Engineer: Which surface of the target does the binder cover?

Analyst: The site in question is a mostly helical face, with a short loop alongside, on an HPt domain-containing protein from Vibrio. Every structure here is computed, and every change in binding reflects a prediction of the interface rather than a measurement.

Engineer: Here is the target sequence, which may be one domain of the protein: MIDLTHFWNAADHDPVLAQQLAEMYIDTVQQTAAQVDDALNNDDRHMICELVHRLKGSTAILGFSQQQSTLDELYQYSKSATMIELTSMPHDIQTLLSPILDRLRREFTE

And here is the starting minibinder, 70 residues long: MREKYEKLTPEQKERFFELLAKVAKAQGRSEGFEEFIEYLEKGDLEGFSEEHREFMENLANLFMDRLLSQ

Modelled complex:
């Protein structure tokens, strides 16, 4: 169950801004998961860590604090896990955040 | 950040600043907005608070890639 109270606060209770933020966040999550997959293919741990850290920041600023906390755990994991263990990271990101994306799509893009 | 910012067209920069200002104001975090703009434009600004920089960078990262892809 995704609470949008803080998201609405971030959007100043403005439906136009809320829709813009929702679309941007949906795009950011999808692009980040693809970029992590590319970084895995290039054995680029630094890029994986940077992408997860940025996604954590974006998730926090829109008020999704529970998912932000889990992304922080994924960020710490990305710094120490083997590259083989990180293979699931794009899937784990999408699985963690899909409830947010589904809620935002239903609220703002339908 | 600055490298992506410099790739924005003037119209995209205006949209970027509009979104940044709206969300920063909505969260009561407008302090440091103009310093962040100067940082993006000039590259170096003494006295820019790390707390305000982190907030503005997190917000900017949300918008930047979408604006560049349009």
């Amino acid at each position: 169950m995704i609470d949008l109270t803080h998201f609405w606060n971030a959007a100043d209770h403005d439906p136009v801004l809320a829709q813009q933020l929702a679309e941007m966040y949906i795009d950011t999550v999808q692009q980040t998961a693809a970029q992590v997959d590319d970084a895995l293919n290039n054995d680029d741990r630094h890029m994986i860590c940077e992408l997860v850290h940025r996604l954590k920041g974006s998730t926090a600023i829109l008020g999704f604090s529970q998912q932000q906390s889990t992304l922080d755990e994924l960020y710490q994991y990305s710094k120490s896990a083997t590259m083989i263990e990180l293979t699931s990271m794009p899937h784990d990101i999408q699985t963690l955040l899909s409830p947010i994306l589904d809620r935002l799509r239903r609220e703002f893009t339908e | 950040m600055r490298e992506k910012y410099e790739k924005l067209t003037p119209e995209q920069k205006e949209r970027f600043f509009e979104l940044l200002a709206k969300v920063a104001k909505a969260q009561g975090r407008s302090e440091g907005f103009e310093e962040f703009i100067e940082y993006l434009e000039k590259g170096d600004l003494e006295g820019f608070s790390e707390e305000h920089r982190e907030f503005m960078e997190n917000l900017a990262n949300l918008f930047m890639d979408r604006l560049l892809s349009q």

What does R15V do to the binder's affinity for the target?

Analyst: Nothing meaningful; predicted affinity holds steady. The edit trades a long, charged side chain in the binder's second helix for a short, nonpolar one. Neither version settles into a reliable placement on the target, so there are no contacts to compare, and the starting design stays.

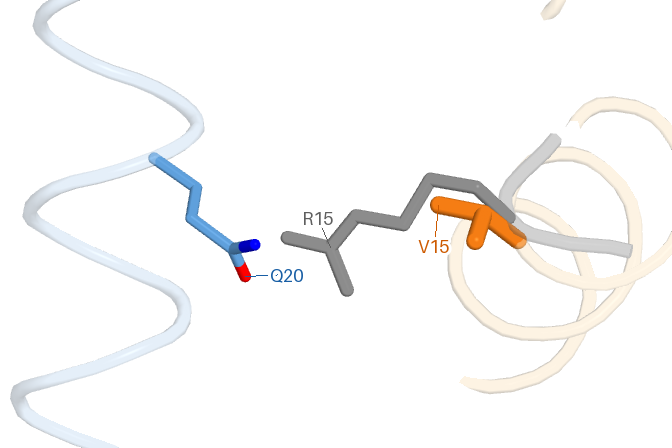
R15V near target Q20, with the old side chain in gray, the new one in orange and target residues in blue. These views use one predicted model apiece and draw its polar contacts as dashes; the text counts only contacts that most of the models share.

Engineer: I'm deciding whether to order the N61S variant. Does it bind better or worse than the best design so far?

Analyst: Neither, it's predicted to be about the same. Shortening this polar side chain in the binder's fourth helix leaves the docking just as uncertain, and the edit is dropped.

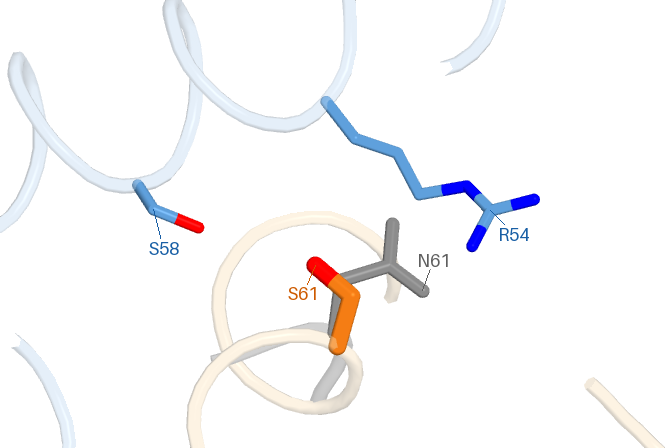
N61S, shown with target R54 and S58.

Engineer: Can you tell me whether Q27V with N61L damages the interface?

Analyst: Yes, predicted binding suffers. Two binder amides, in the second and fourth helices, become nonpolar. With no dependable pose before or after, contacts can't explain the decline, and neither edit is kept.

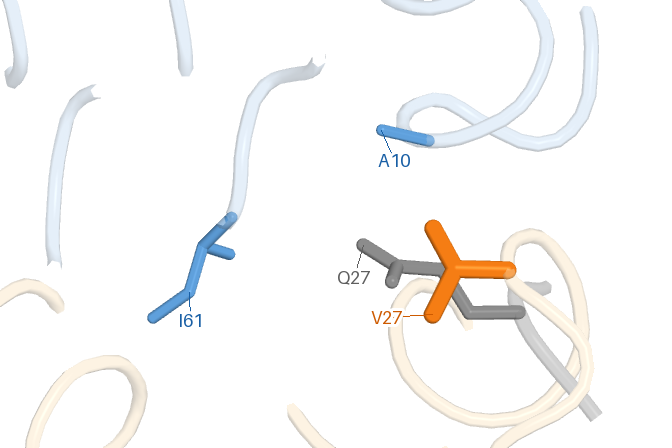
Q27V, shown with target A10 and I61.

Engineer: Following M56H and N58S, how does the binder compare with the best design so far?

Analyst: It is predicted to bind better, and both edits carry forward. A defined pose now emerges. In the binder's fourth helix, S58 rests against target G57, while H56 makes no consistent contact. Glycine has no side chain, so a small residue opposite it may let the helices approach closely. That is an inference, and H56 could also contribute indirectly.

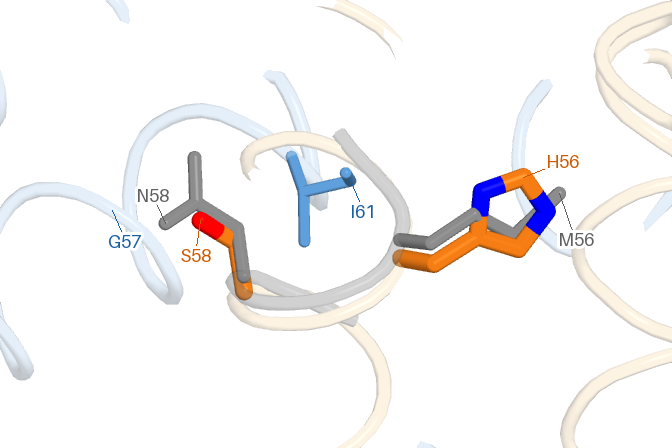
N58S and M56H, shown with target G57 and I61.

Engineer: Is R15N likely to be harmful to binding?

Analyst: No, it is predicted to be neutral. The binder's arginine only grazes target Q20, and the shorter asparagine has no lasting contact. Little seems to depend on this position, and R15 stays.

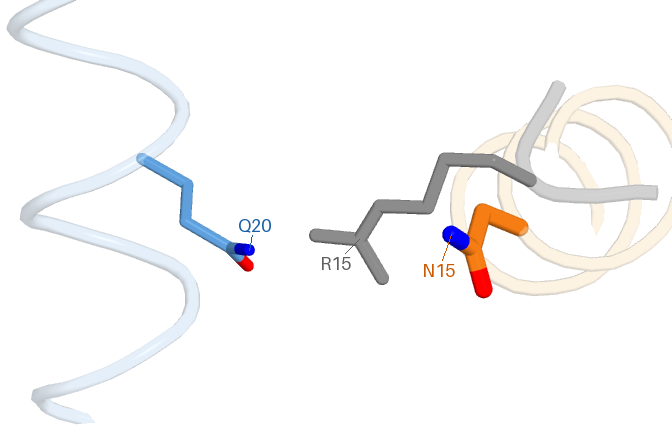
R15N, shown with target Q20.

Engineer: What do Q27T and S58N do to affinity?

Analyst: They lower it in the prediction, and the defined pose disappears. Binder Q27 had been lying against target A10 and hydrogen bonding to the backbone of target I61, which threonine may be too short to reach. Binder position 58 also returns to a larger residue opposite target G57. Either could be responsible, and both edits are discarded.

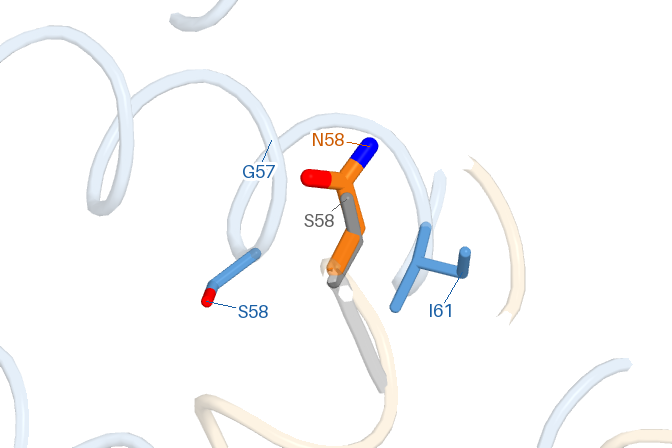
S58N, shown with target G57, S58 and I61.

Engineer: Before I order V23L with F55Y, does that variant bind better or worse?

Analyst: Neither; expected binding is about the same. Binder V23 touches target L17 and L21, and leucine extends to M24 as well. Either ring at binder position 55 sits against target I61. Meanwhile binder K22 loses its salt bridge to target D14 and its contact with L17, and binder A26 leaves target D12. The gains and losses may cancel, and the pair is not kept.

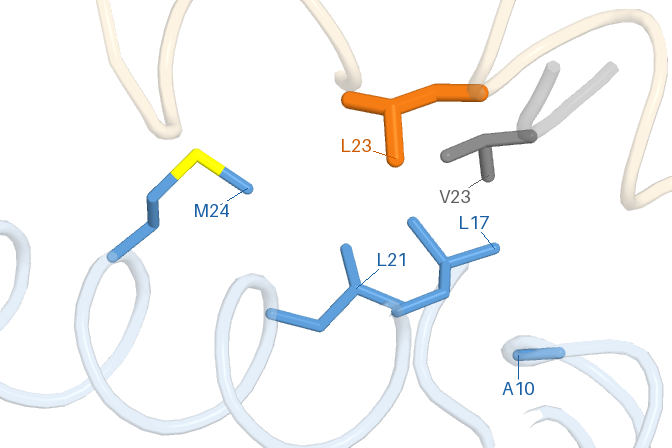
V23L, shown with target A10, L17, L21 and M24.

Engineer: Does R66Y damage the interface?

Analyst: No, it is predicted to benefit binding, and it is kept. The arginine, in the binder's fourth helix, lay against target E23 and M24 and formed salt bridges with E23 and D27. Tyrosine retains only the M24 contact. Binder N61 also leaves target R54, and binder L62 leaves target Y25 and L62. Those losses don't explain a gain. Possibly an aromatic ring covers methionine well, while exposed salt bridges add little in competition with water.

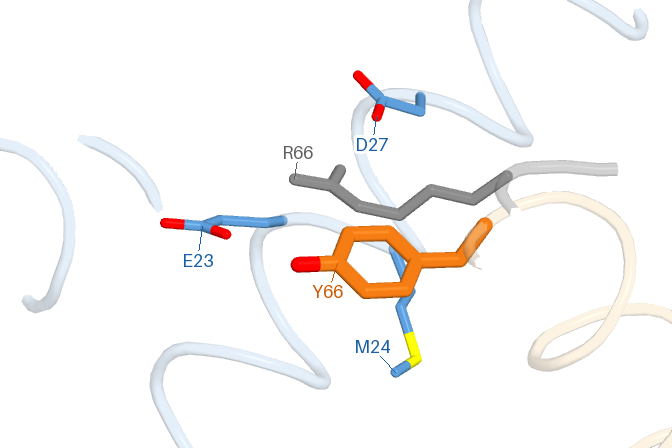
R66Y, shown with target E23, M24 and D27.

Engineer: Following A26F and L59F, how does the binder compare?

Analyst: Its predicted binding is far worse, with no reliable pose left. Binder A26 had been next to D12 in the target's loop, and binder L59 against target I61. A rigid phenyl ring may be too bulky at one or both places, though this variant can't say which. Both edits are dropped.

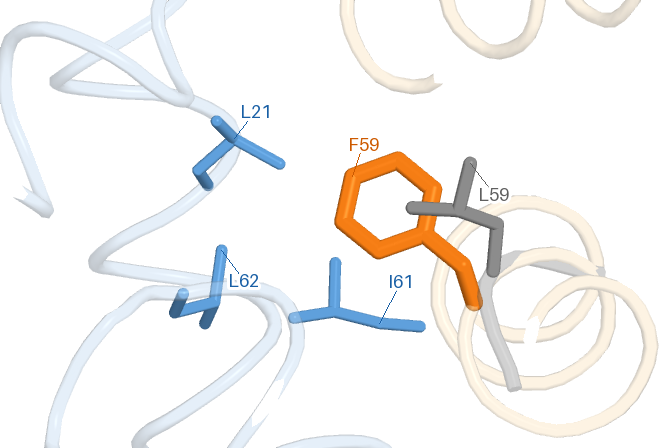
L59F, shown with target L21, I61 and L62.

Engineer: Is K13R likely to be harmful?

Analyst: No, likely neutral by the prediction. This position in the binder's second helix keeps its positive charge, and neither side chain engages the target consistently. Binder L62 picks up contacts with target T28 and L62, to no evident benefit, so K13 stays.

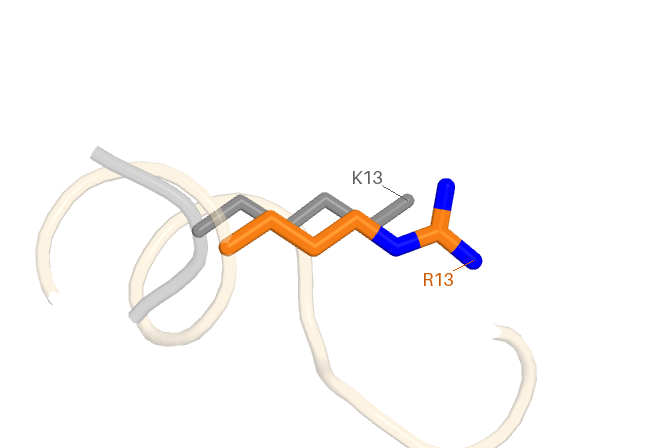
K13R, with no target residue close enough to be drawn.

Engineer: What do Q27H and F55W do to affinity?

Analyst: They lower the modelled affinity, so neither is kept. Binder H27 preserves the contact with target A10 and the backbone hydrogen bond to I61, and now packs against I61 too, as does binder W55. Binder N61 gains target R54, and binder L62 gains target T28. However, binder K22 loses its salt bridge to target D14, and binder S58 loses touch with target I61. The larger rings may crowd I61 and shift the binder.

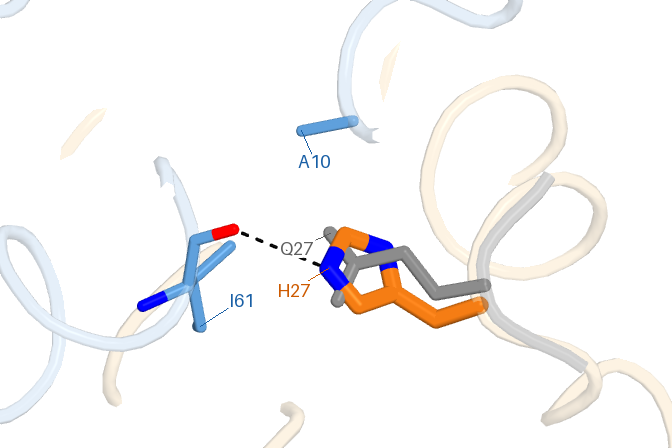
Q27H, shown with target A10 and I61.

Engineer: Suppose I order K22R with N61Y. Is that better or worse than the best design so far?

Analyst: Better; predicted binding improves, and both carry forward. Binder K22 paired with target D14 and touched L17. Arginine keeps those, packs against D14 and adds a salt bridge to D12, its broad charged tip plausibly suiting this acidic loop. Binder N61 only brushed target R54, whereas tyrosine lies against it, as aromatic rings often do with arginine. Binder V23 gives up target L17. The credit can't be divided between the edits.

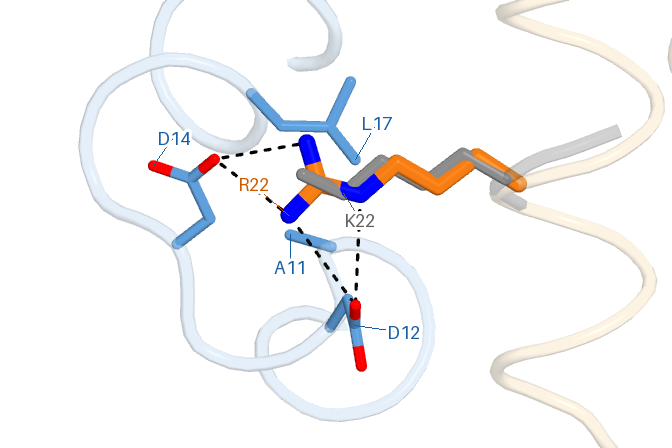
K22R, shown with target A11, D12, D14 and L17.

Engineer: Can you tell me whether V23T with S58A damages the interface?

Analyst: Yes, predicted binding suffers badly, and the pair is rejected. Binder V23 packed against target L21, while threonine merely skims A10 and L17. Binder A58 keeps serine's contacts with target G57 and I61. A polar hydroxyl beside the target's leucines is a plausible cause, but losing the serine hydroxyl may matter too.

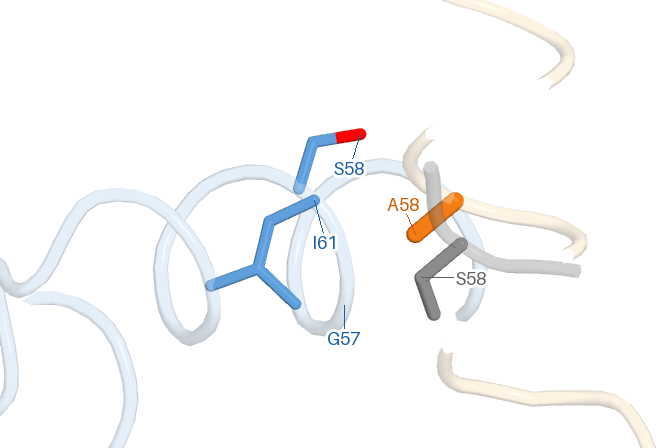
S58A, shown with target G57, S58 and I61.

Engineer: Following L20M and F63I, how does the binder compare?

Analyst: It is expected to bind better, and both edits are kept. Binder position 20 has no steady contact with either side chain. Binder F63 touched target L21 and M24, while isoleucine touches only M24. Binder R22 stops packing against target D14, though the salt bridge remains. The contacts don't account for the gain; a better fit within the binder itself is one possibility.

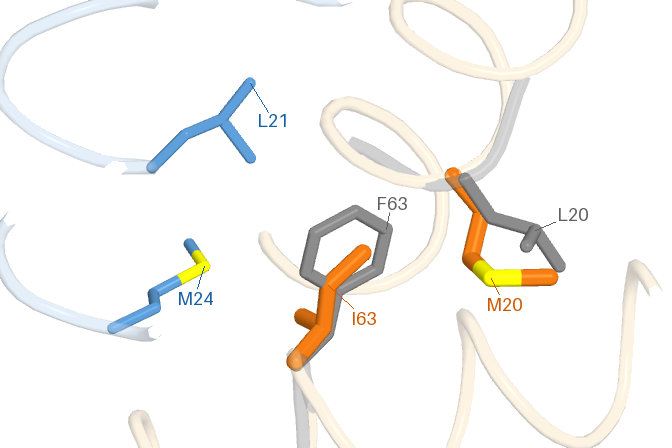
F63I and L20M, shown with target L21 and M24.

Engineer: Is S58N with Y66R likely to be harmful?

Analyst: Yes, it is predicted to be harmful, and neither reversion is kept. Binder Y66 by now hydrogen bonds to target E23 and packs against E23 and M24. Arginine stays on M24 and restores the salt bridges to E23 and D27. Binder N58 still touches target G57 and I61, and binder V23 regains target L17. The decline agrees with the earlier preference for tyrosine, though the larger residue at 58 may share the blame.

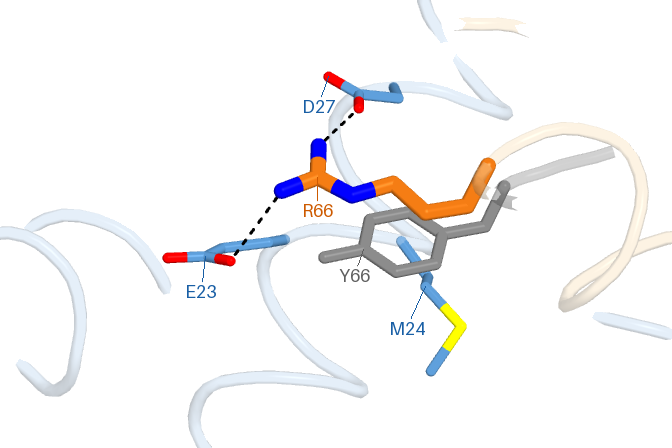
Y66R, shown with target E23, M24 and D27.

Engineer: What do E54I and Y66M do to affinity?

Analyst: They lower the predicted affinity sharply, and both are dropped. Binder E54 was in faint contact with target H53 and K56, and isoleucine packs on H53. Binder M66 touches target Q20 and M24 but loses tyrosine's hold on E23. Although binder D65 gains target M24, binder R22, V23 and S58 lose target L17, L21 and I61, respectively. Removing polar groups at these two places may unseat the binder more widely.

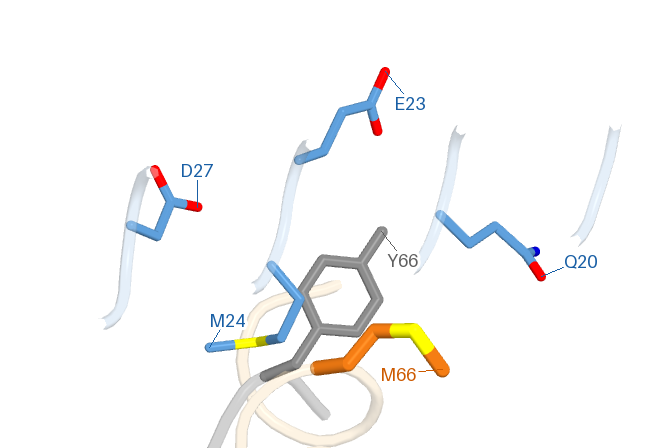
Y66M, shown with target Q20, E23, M24 and D27.

Engineer: If I order F55Y on its own, does it bind better or worse than the best design so far?

Analyst: Better; modelled binding improves, and the edit is kept. Both rings pack against target I61, so the contacts don't show what the added hydroxyl contributes. The same edit made no clear difference alongside V23L, which suggests that either the leucine masked its benefit or the intervening edits changed its surroundings.

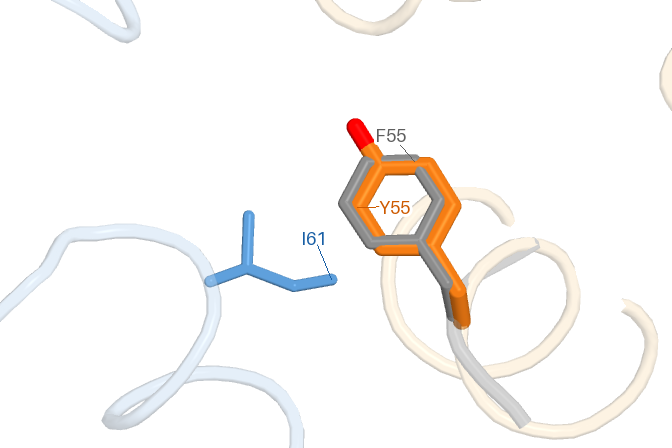
F55Y, shown with target I61.

Engineer: Which design is best overall?

Analyst: That last variant, which carries L20M, K22R, F55Y, M56H, N58S, N61Y, F63I and R66Y. It is predicted to bind far better than the start, with a confidently placed interface. Its sequence is: MREKYEKLTPEQKERFFELMARVAKAQGRSEGFEEFIEYLEKGDLEGFSEEHREYHESLAYLIMDYLLSQ

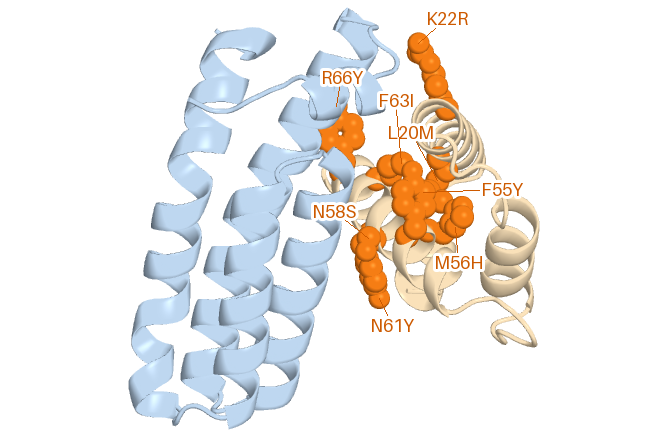
The whole final complex, with the target in pale blue, the binder in pale orange and side chains that differ from the start as orange spheres.

Engineer: So what does this target want from a binder?

Analyst: The predictions favor a nonpolar center with polar partners around it. On the binder's fourth helix, Y55 and L59 cover target I61, and the small S58 sits against target G57 and I61. Binder L62 and I63 meet target M24, with the leucine also touching target L62. At the edges, binder Y61 lies on target R54, E54 hydrogen bonds to target H53, and Y66 covers target M24 while hydrogen bonding to E23. The two tyrosines at 55 and 66 have the clearest support, since each improved predicted binding as a lone edit.

On the binder's second helix, the predictions favor arginine at 22 for target D12 and D14, a nonpolar residue at 23 for target L21, alanine at 26 beside target D12, and glutamine at 27 to reach the backbone of target I61. Binder R15 hydrogen bonds to target Q20, but replacing it in earlier designs mattered little.

They argue against arginine at binder position 66, despite its salt bridges. More tentatively, because these edits came in pairs, avoid phenylalanine at 26 or 59, tryptophan at 55, threonine at 23, isoleucine at 54, methionine at 66, and replacing Q27 or S58.